User: The target is 3-hydroxyacyl-ACP dehydratase from Burkholderiales.

Target sequence: MHRVELTIRADHPAFAGHFPGDPLLPGVSLLAEVLEAVLDDAVMAAAVGESPRIGAVKFLAPVRPGARLAITLEPGPRGLRFEVREGERVAATGQFEAPAR

Starting nanobody, numbered sequentially along the chain: QVQLQESGGGLVQPGGSLRLSCAASGFTIYDSSTSWVRQAPGEGREWVSSILRGTTFIYYADSVKGRFTIARDNVKNTLYLLMDSLKSDDTAVYYCARYVYKEQSYSWGQGTQVTVSS

The predicted pose of the binder on its target:
Amino acid sequence: MHRVELTIRADHPAFAGHFPGDPLLPGVSLLAEVLEAVLDDAVMAAAVGESPRIGAVKFLAPVRPGARLAITLEPGPRGLRFEVREGERVAATGQFEAPAR
Amino acid sequence: QVQLQESGGGLVQPGGSLRLSCAASGFTIYDSSTSWVRQAPGEGREWVSSILRGTTFIYYADSVKGRFTIARDNVKNTLYLLMDSLKSDDTAVYYCARYVYKEQSYSWGQGTQVTVSS
Repeated sequence: MHRVELTIRADHPAFAGHFPGDPLLPGVSLLAEVLEAVLDDAVMAAAVGESPRIGAVKFLAPVRPGARLAITLEPGPRGLRFEVREGERVAATGQFEAPAR
Repeated sequence: QVQLQESGGGLVQPGGSLRLSCAASGFTIYDSSTSWVRQAPGEGREWVSSILRGTTFIYYADSVKGRFTIARDNVKNTLYLLMDSLKSDDTAVYYCARYVYKEQSYSWGQGTQVTVSS
């Protein structure tokens, strides 16, 4: 199990102008951060292999400017599971799968 | 130096099609998470479509699903947006964007105008 803490900048460009008064981070921007956390750790990067697929993604709660997130990565027999939390609230879950041989 | 240059915009009638291109230099398109982002006059930016680096994961905004297709050509180092069944609501400047990890920011092109009008 590997954990990474990440603060989403309050001025993150993905918030700009999209919903004034209630800005939300697009799910793909959150997944980009999860992917970078995986690739930044040699053990996790090896667990997903080259050109991983991302599957079973669920976005469970909104992520707002300044959010303090914890990303949990857990290797398993079929790839690498991830969970993103803000405090006790789960924001997203999903799985990276190594490509079929 | 990182550069992104969009092309392929223009004036089309509703129901028409266009293909936008984003020629990239200074980085490898496959190794970057890249997006098409549009901005209509007086509006905020909308993330239209994205491909995450080194993966086959593709995002589409609900407003364009089934009508737009994002693709990358690693030989030409180019990102495409194939737009079908265009509507007047698709009128915007379309930007190519590269995610800059650790800075939580983007490198942007200059944009290409798409106008859908009768």

All structures and binding effects here are computed predictions, not measurements.

In the first trial, is the K102R variant predicted to be the better binder?

Advisor: No, it is predicted to be comparable, so the start remains the current lead. In CDR3, K102 only grazes target D40, and arginine finds no lasting partner despite keeping the positive charge.

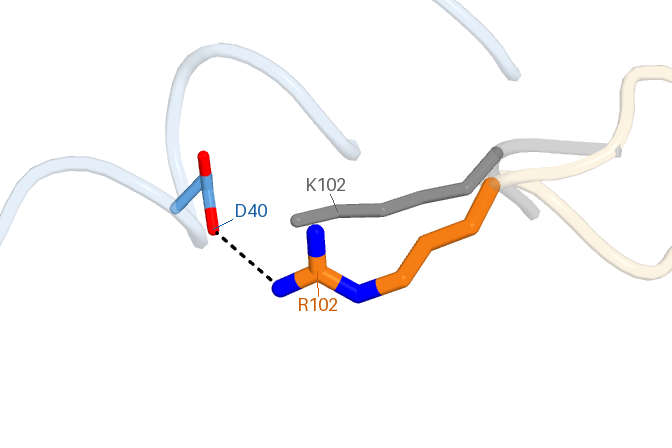
K102R near target D40, with the old side chain gray, the new one orange and target residues blue. Only one of the repeated predictions is pictured each time, with dashes for its possible hydrogen bonds; the text follows the consensus of the predictions, so the two can differ.

User: Do Y30Q and R53M together reduce predicted binding?

Advisor: No, predicted binding holds, and the current lead stays. CDR1 loses Y30's hydrogen bond to target S51. In CDR2, methionine gives up the salt bridge to target E36 but lies against L35, E36 and L39, while binder Y106 gains a hydrogen bond to target S29. These gains may offset the losses.

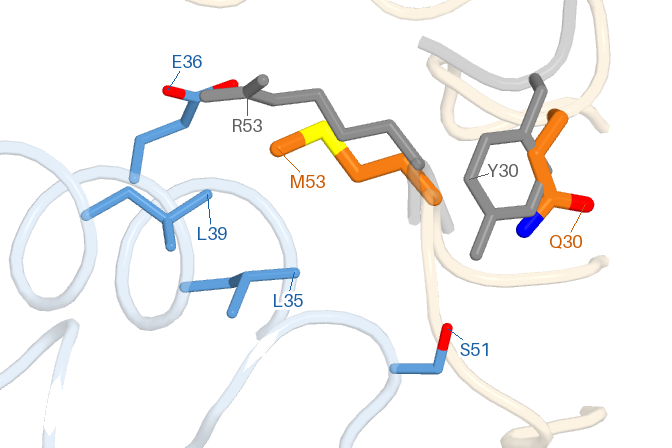
R53M and Y30Q with target L35, E36, L39 and S51.

User: Is complex formation favoured or disfavoured by S50I with Q104E?

Advisor: Disfavoured in the prediction, so neither is kept. In the current lead, CDR2's S50 touches target V28, and CDR3's Q104 hydrogen-bonds to the backbone of target T7 and R9. The variant cannot be placed reliably, so crowding by isoleucine and loss of glutamine's hydrogen-bond donor are only possible explanations.

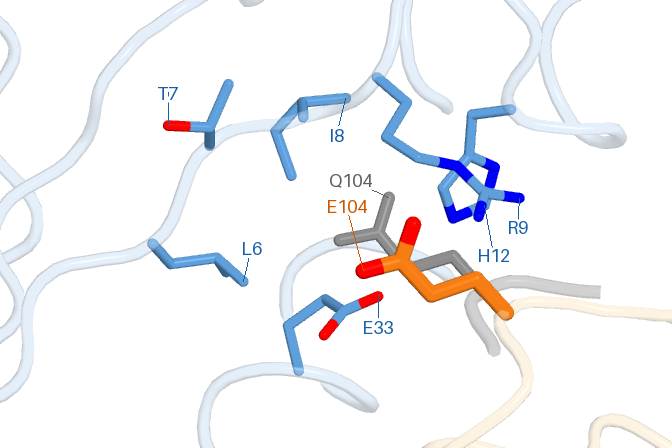
Q104E with target T7, R9, H12 and nearby residues.

User: Any binding benefit from Q104Y?

Advisor: No predicted benefit and no harm, so the current lead stands. Tyrosine loses glutamine's side-chain hydrogen bonds and its contact with target H12, and binder Y30 and E103 also lose hydrogen bonds. It still rests against target R9 and bonds to it through the backbone, which may be enough.

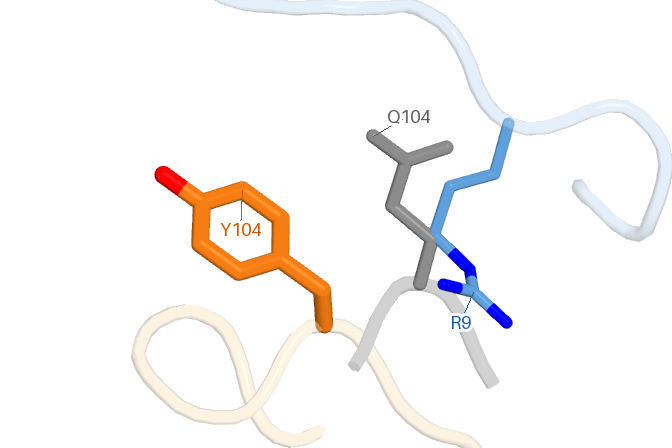
Q104Y beside target R9, with the old binder overlaid on the new pose.

User: Does R53Q with Y59L weaken or strengthen the association?

Advisor: It is predicted to weaken it, and both CDR2 swaps are dropped. Glutamine replaces the salt bridge to target E36 with a hydrogen bond and touches A32 and L35 instead of L39. Leucine still meets target V28. Elsewhere, binder Y106 gains contacts and framework W47 leaves target A14. Neither swap can be blamed alone.

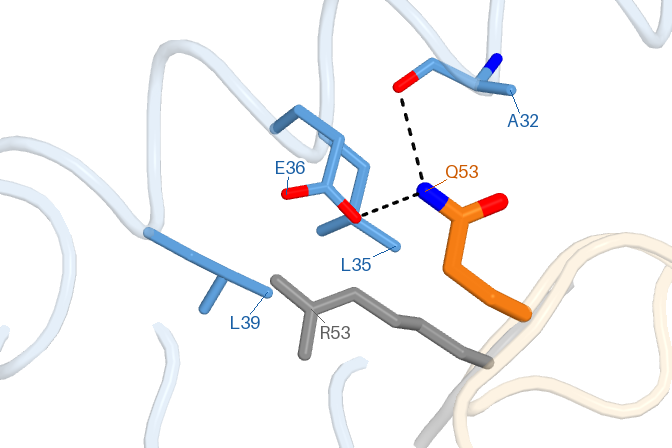
R53Q with target A32, L35, E36 and L39.

User: Is the variant with I58P and Q104N predicted to bind better?

Advisor: No, it is predicted to be far worse and is set aside. No reliable pose emerges, so contacts cannot explain it. I58 has no lasting target contact, but proline could distort the CDR2 backbone, and asparagine shortens the reach of binder position 104.

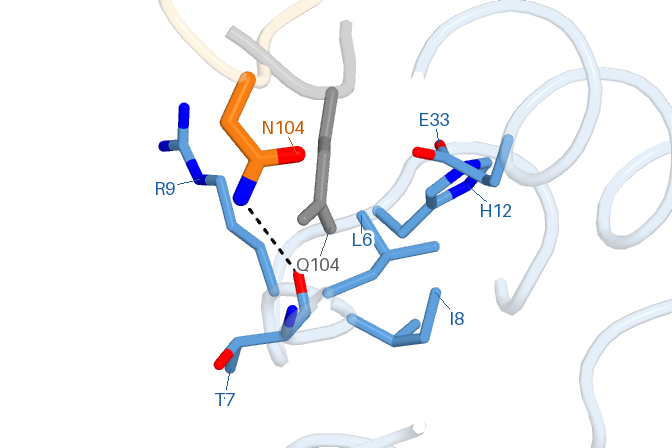
Q104N with target T7, R9, H12 and nearby residues.

User: Does F57Y reduce binding to the target?

Advisor: No, it increases predicted binding and joins the current lead. This CDR2 ring keeps its contacts with target L31 and I54 and adds V28, while binder R53 picks up target L35. The hydroxyl shows no hydrogen bond, so fuller packing is the likelier reason.

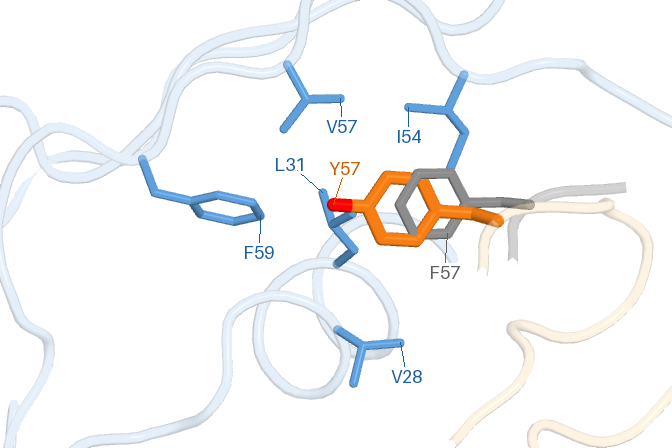
F57Y with target V28, L31, I54, V57 and F59.

User: Is complex formation favoured or disfavoured by R53Y?

Advisor: Neither, as predicted formation is about the same, and R53 stays. Tyrosine keeps target L39 but loses L35 and the E36 salt bridge. Contacts come and go elsewhere, including a new hydrogen bond from binder Y101 to target D40 that may compensate.

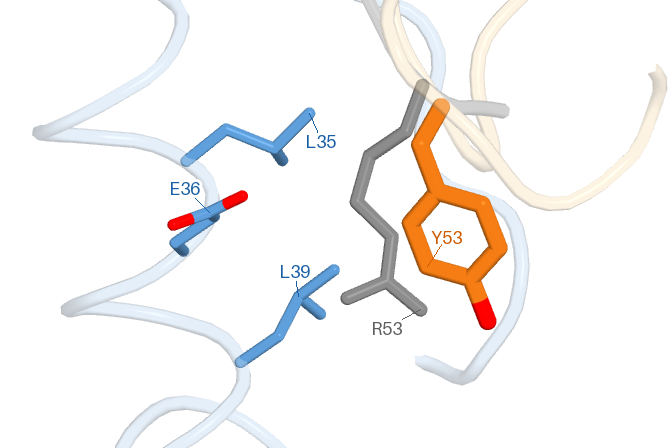
R53Y with target L35, E36 and L39.

User: Any binding benefit from Q104N alone?

Advisor: None. It is a predicted liability and is not kept. Asparagine retains the backbone hydrogen bond to target R9 but loses the side-chain bonds and the packing against R9 and H12. Since tyrosine is tolerated, reaching far enough to lie against R9 may matter more than having an amide.

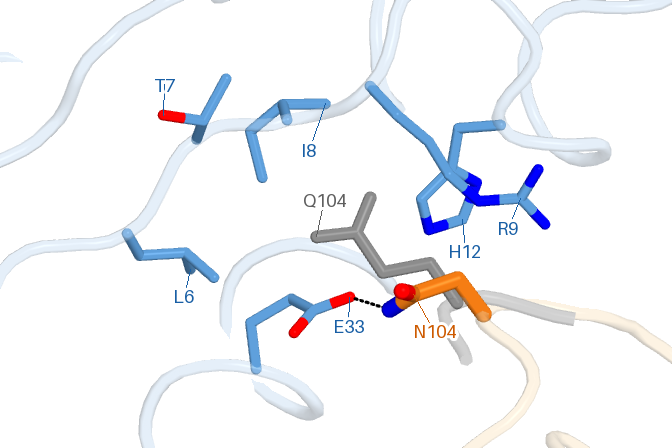
Q104N with target T7, R9, H12 and their neighbours.

User: Does Y59R with Y101N weaken or strengthen the association?

Advisor: It greatly weakens the predicted association, so both tyrosines stay. R59 still touches target V28, and N101 in CDR3 still meets target E36, even adding a hydrogen bond to A32's backbone. These contacts do not explain the drop, though losing aromatic surface at either position might.

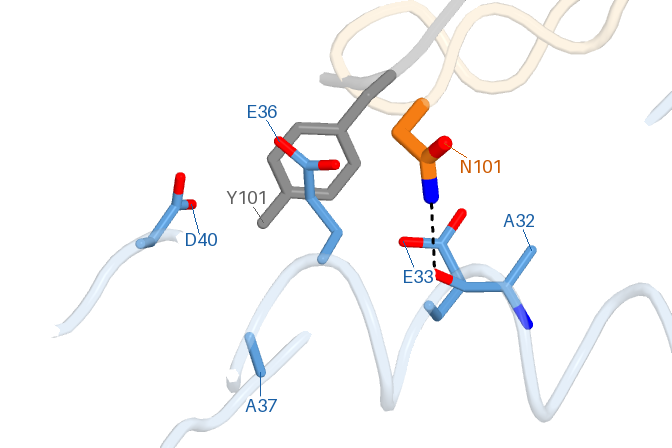
Y101N with target A32, E33, E36, A37 and D40.

User: Is the Y99R variant predicted to be the better binder?

Advisor: Yes, it is predicted to be far better and becomes the current lead. In CDR3, Y99 touches and hydrogen-bonds to target E33, whereas arginine forms salt bridges with E33 and E36. A positive charge plausibly suits this acidic helix face.

The pose also shifts. Binder S33 and L52 gain target E36, and W47 gains target V28. Meanwhile binder Y30, S50 and L52 leave target S51, V28 and L31, respectively.

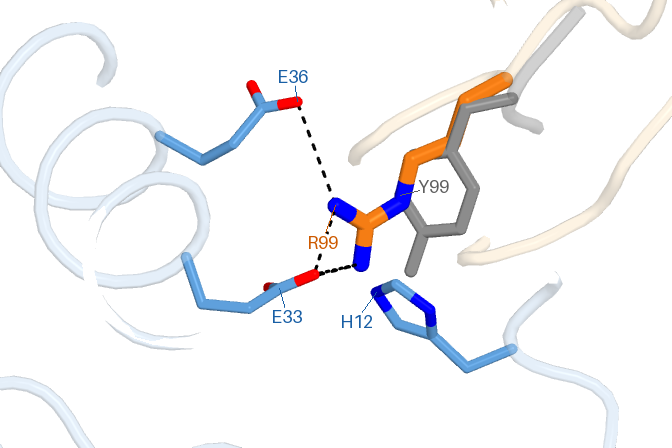
Y99R with target H12, E33 and E36, with the old binder overlaid on the new pose.

User: Does L52A reduce binding to the target?

Advisor: Yes, it sharply reduces predicted binding, so leucine stays. From CDR2, L52 spans target L35, E36 and L39, while alanine reaches only L35. That probably leaves a gap against the helix. Binder Y101 also loses target E36 and D40, and gains such as a salt bridge from binder R53 to target D40 do not make up for it.

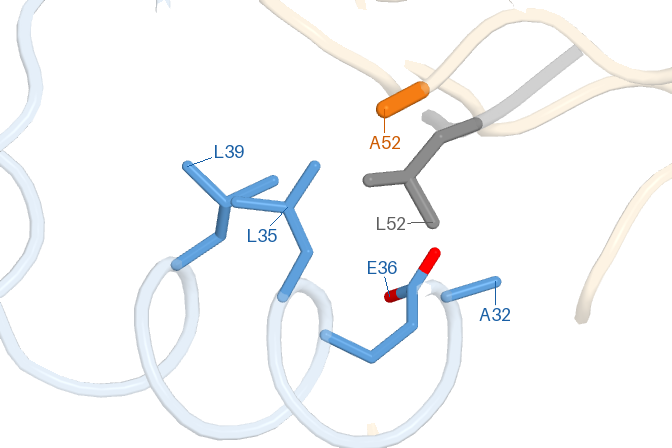
L52A with target A32, L35, E36 and L39.

User: Is complex formation favoured or disfavoured by T56D with R99Y?

Advisor: It is predicted to be disfavoured, and the current lead stands. In CDR2, T56 hydrogen-bonds to target S51 and the E50 backbone, and aspartate trades these for a salt bridge with the target's own R53. Y99 gives up the salt bridges to target E33 and E36, and the pose shifts back toward its earlier contacts. Given the Y99R trial, losing arginine is the likely cost, and T56D's own effect is unresolved.

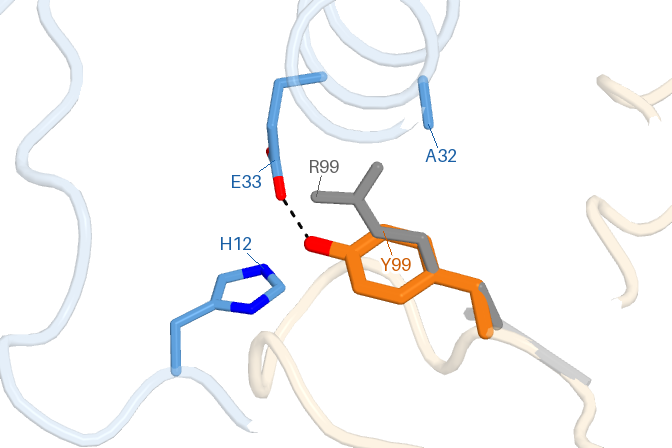
R99Y with target H12, A32 and E33, with the old binder overlaid on the new pose.

User: Any binding benefit from S32Y with T34V?

Advisor: Yes, a predicted benefit, and both enter the current lead. Neither CDR1 position holds a target contact before or after, so contacts offer no explanation. One or both swaps might steady the loop around binder S33, which bonds to target E36.

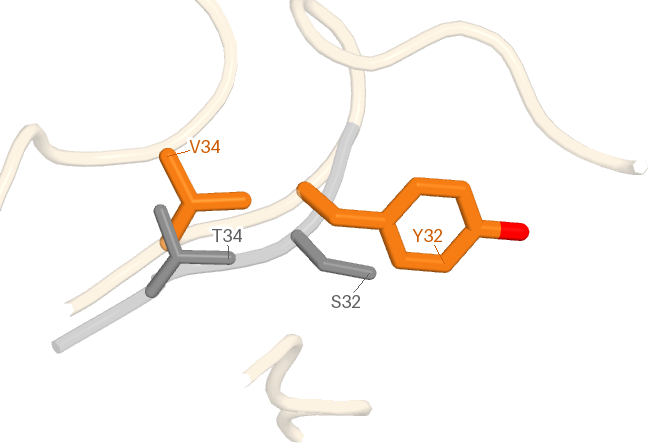
S32Y and T34V, with no target residue close enough to draw.

User: Does R53H weaken or strengthen the association?

Advisor: It weakens the predicted association, so R53 stays. Histidine still touches target L39 and hydrogen-bonds to E36, but lacks arginine's salt bridge and its bond to the E36 backbone. Methionine and tyrosine are tolerated before the pose shift, so charge and reach may matter more in this pose, or histidine may simply fit less well.

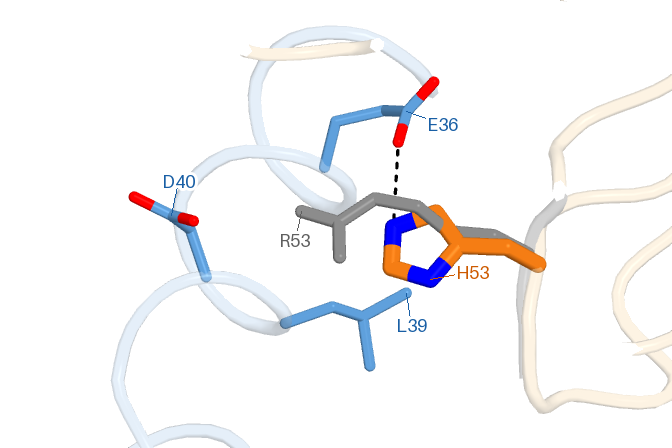
R53H with target E36, L39 and D40.

User: Is the Y106F variant predicted to be the better binder?

Advisor: No, it is predicted to be worse, and Y106 stays. Either ring rests against target P13, but with phenylalanine, binder Q104 loses its bond to the backbone of target T7. The hydroxyl may help organise CDR3, although Q104Y loses that bond without penalty, so the explanation is incomplete.

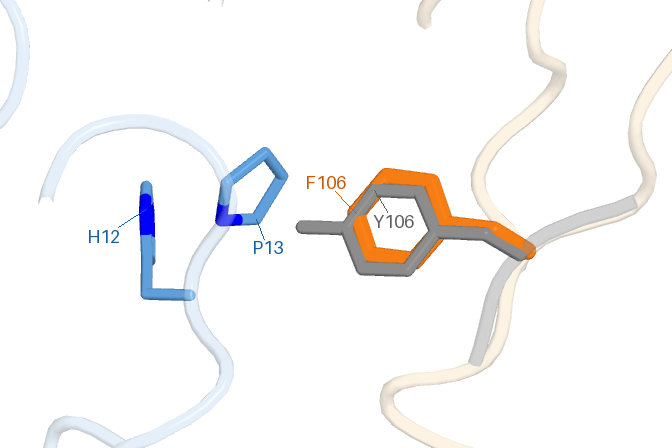
Y106F with target H12 and P13.

User: Which design ranks best overall, and what does this target want from a binder?

Advisor: The best carries S32Y, T34V, F57Y and Y99R. It is predicted to bind far better than the start, with a confidently modelled interface.

Its sequence: QVQLQESGGGLVQPGGSLRLSCAASGFTIYDYSVSWVRQAPGEGREWVSSILRGTTYIYYADSVKGRFTIARDNVKNTLYLLMDSLKSDDTAVYYCARRVYKEQSYSWGQGTQVTVSS

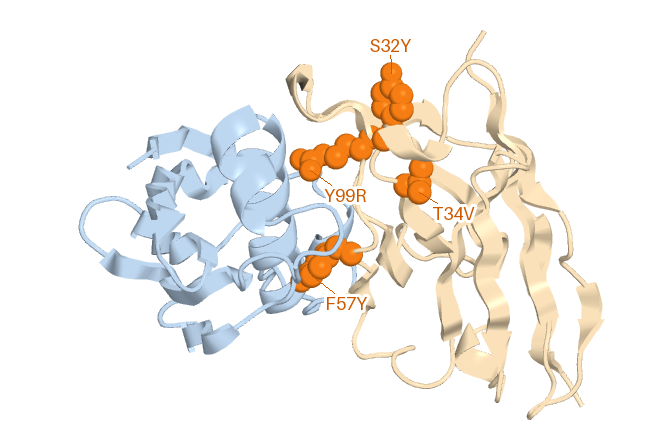
The final complex, with the target pale blue, the binder pale orange and side chains that differ from the start as orange spheres.

The predictions favour positive charge facing the target's acidic helix, above all binder R99 against E33 and E36. Binder R53 and K102 add salt bridges to target E36 and D40, respectively. Alongside these, they favour hydrophobic bulk: binder L52 against target L35 and L39, and binder Y57 against target L35, P52 and I54.

They also favour a side chain at binder position 104 long enough to lie against target R9, tyrosine at 106 against target P13, and the binder pair Y32 and V34, whose role appears indirect.

The swaps to avoid are L52A, R53H, Q104N and Y106F. Replacing binder Y59 and Y101 together also fares poorly, as do the pairs containing I58P, Q104E or Y59L, though those trials do not isolate a cause.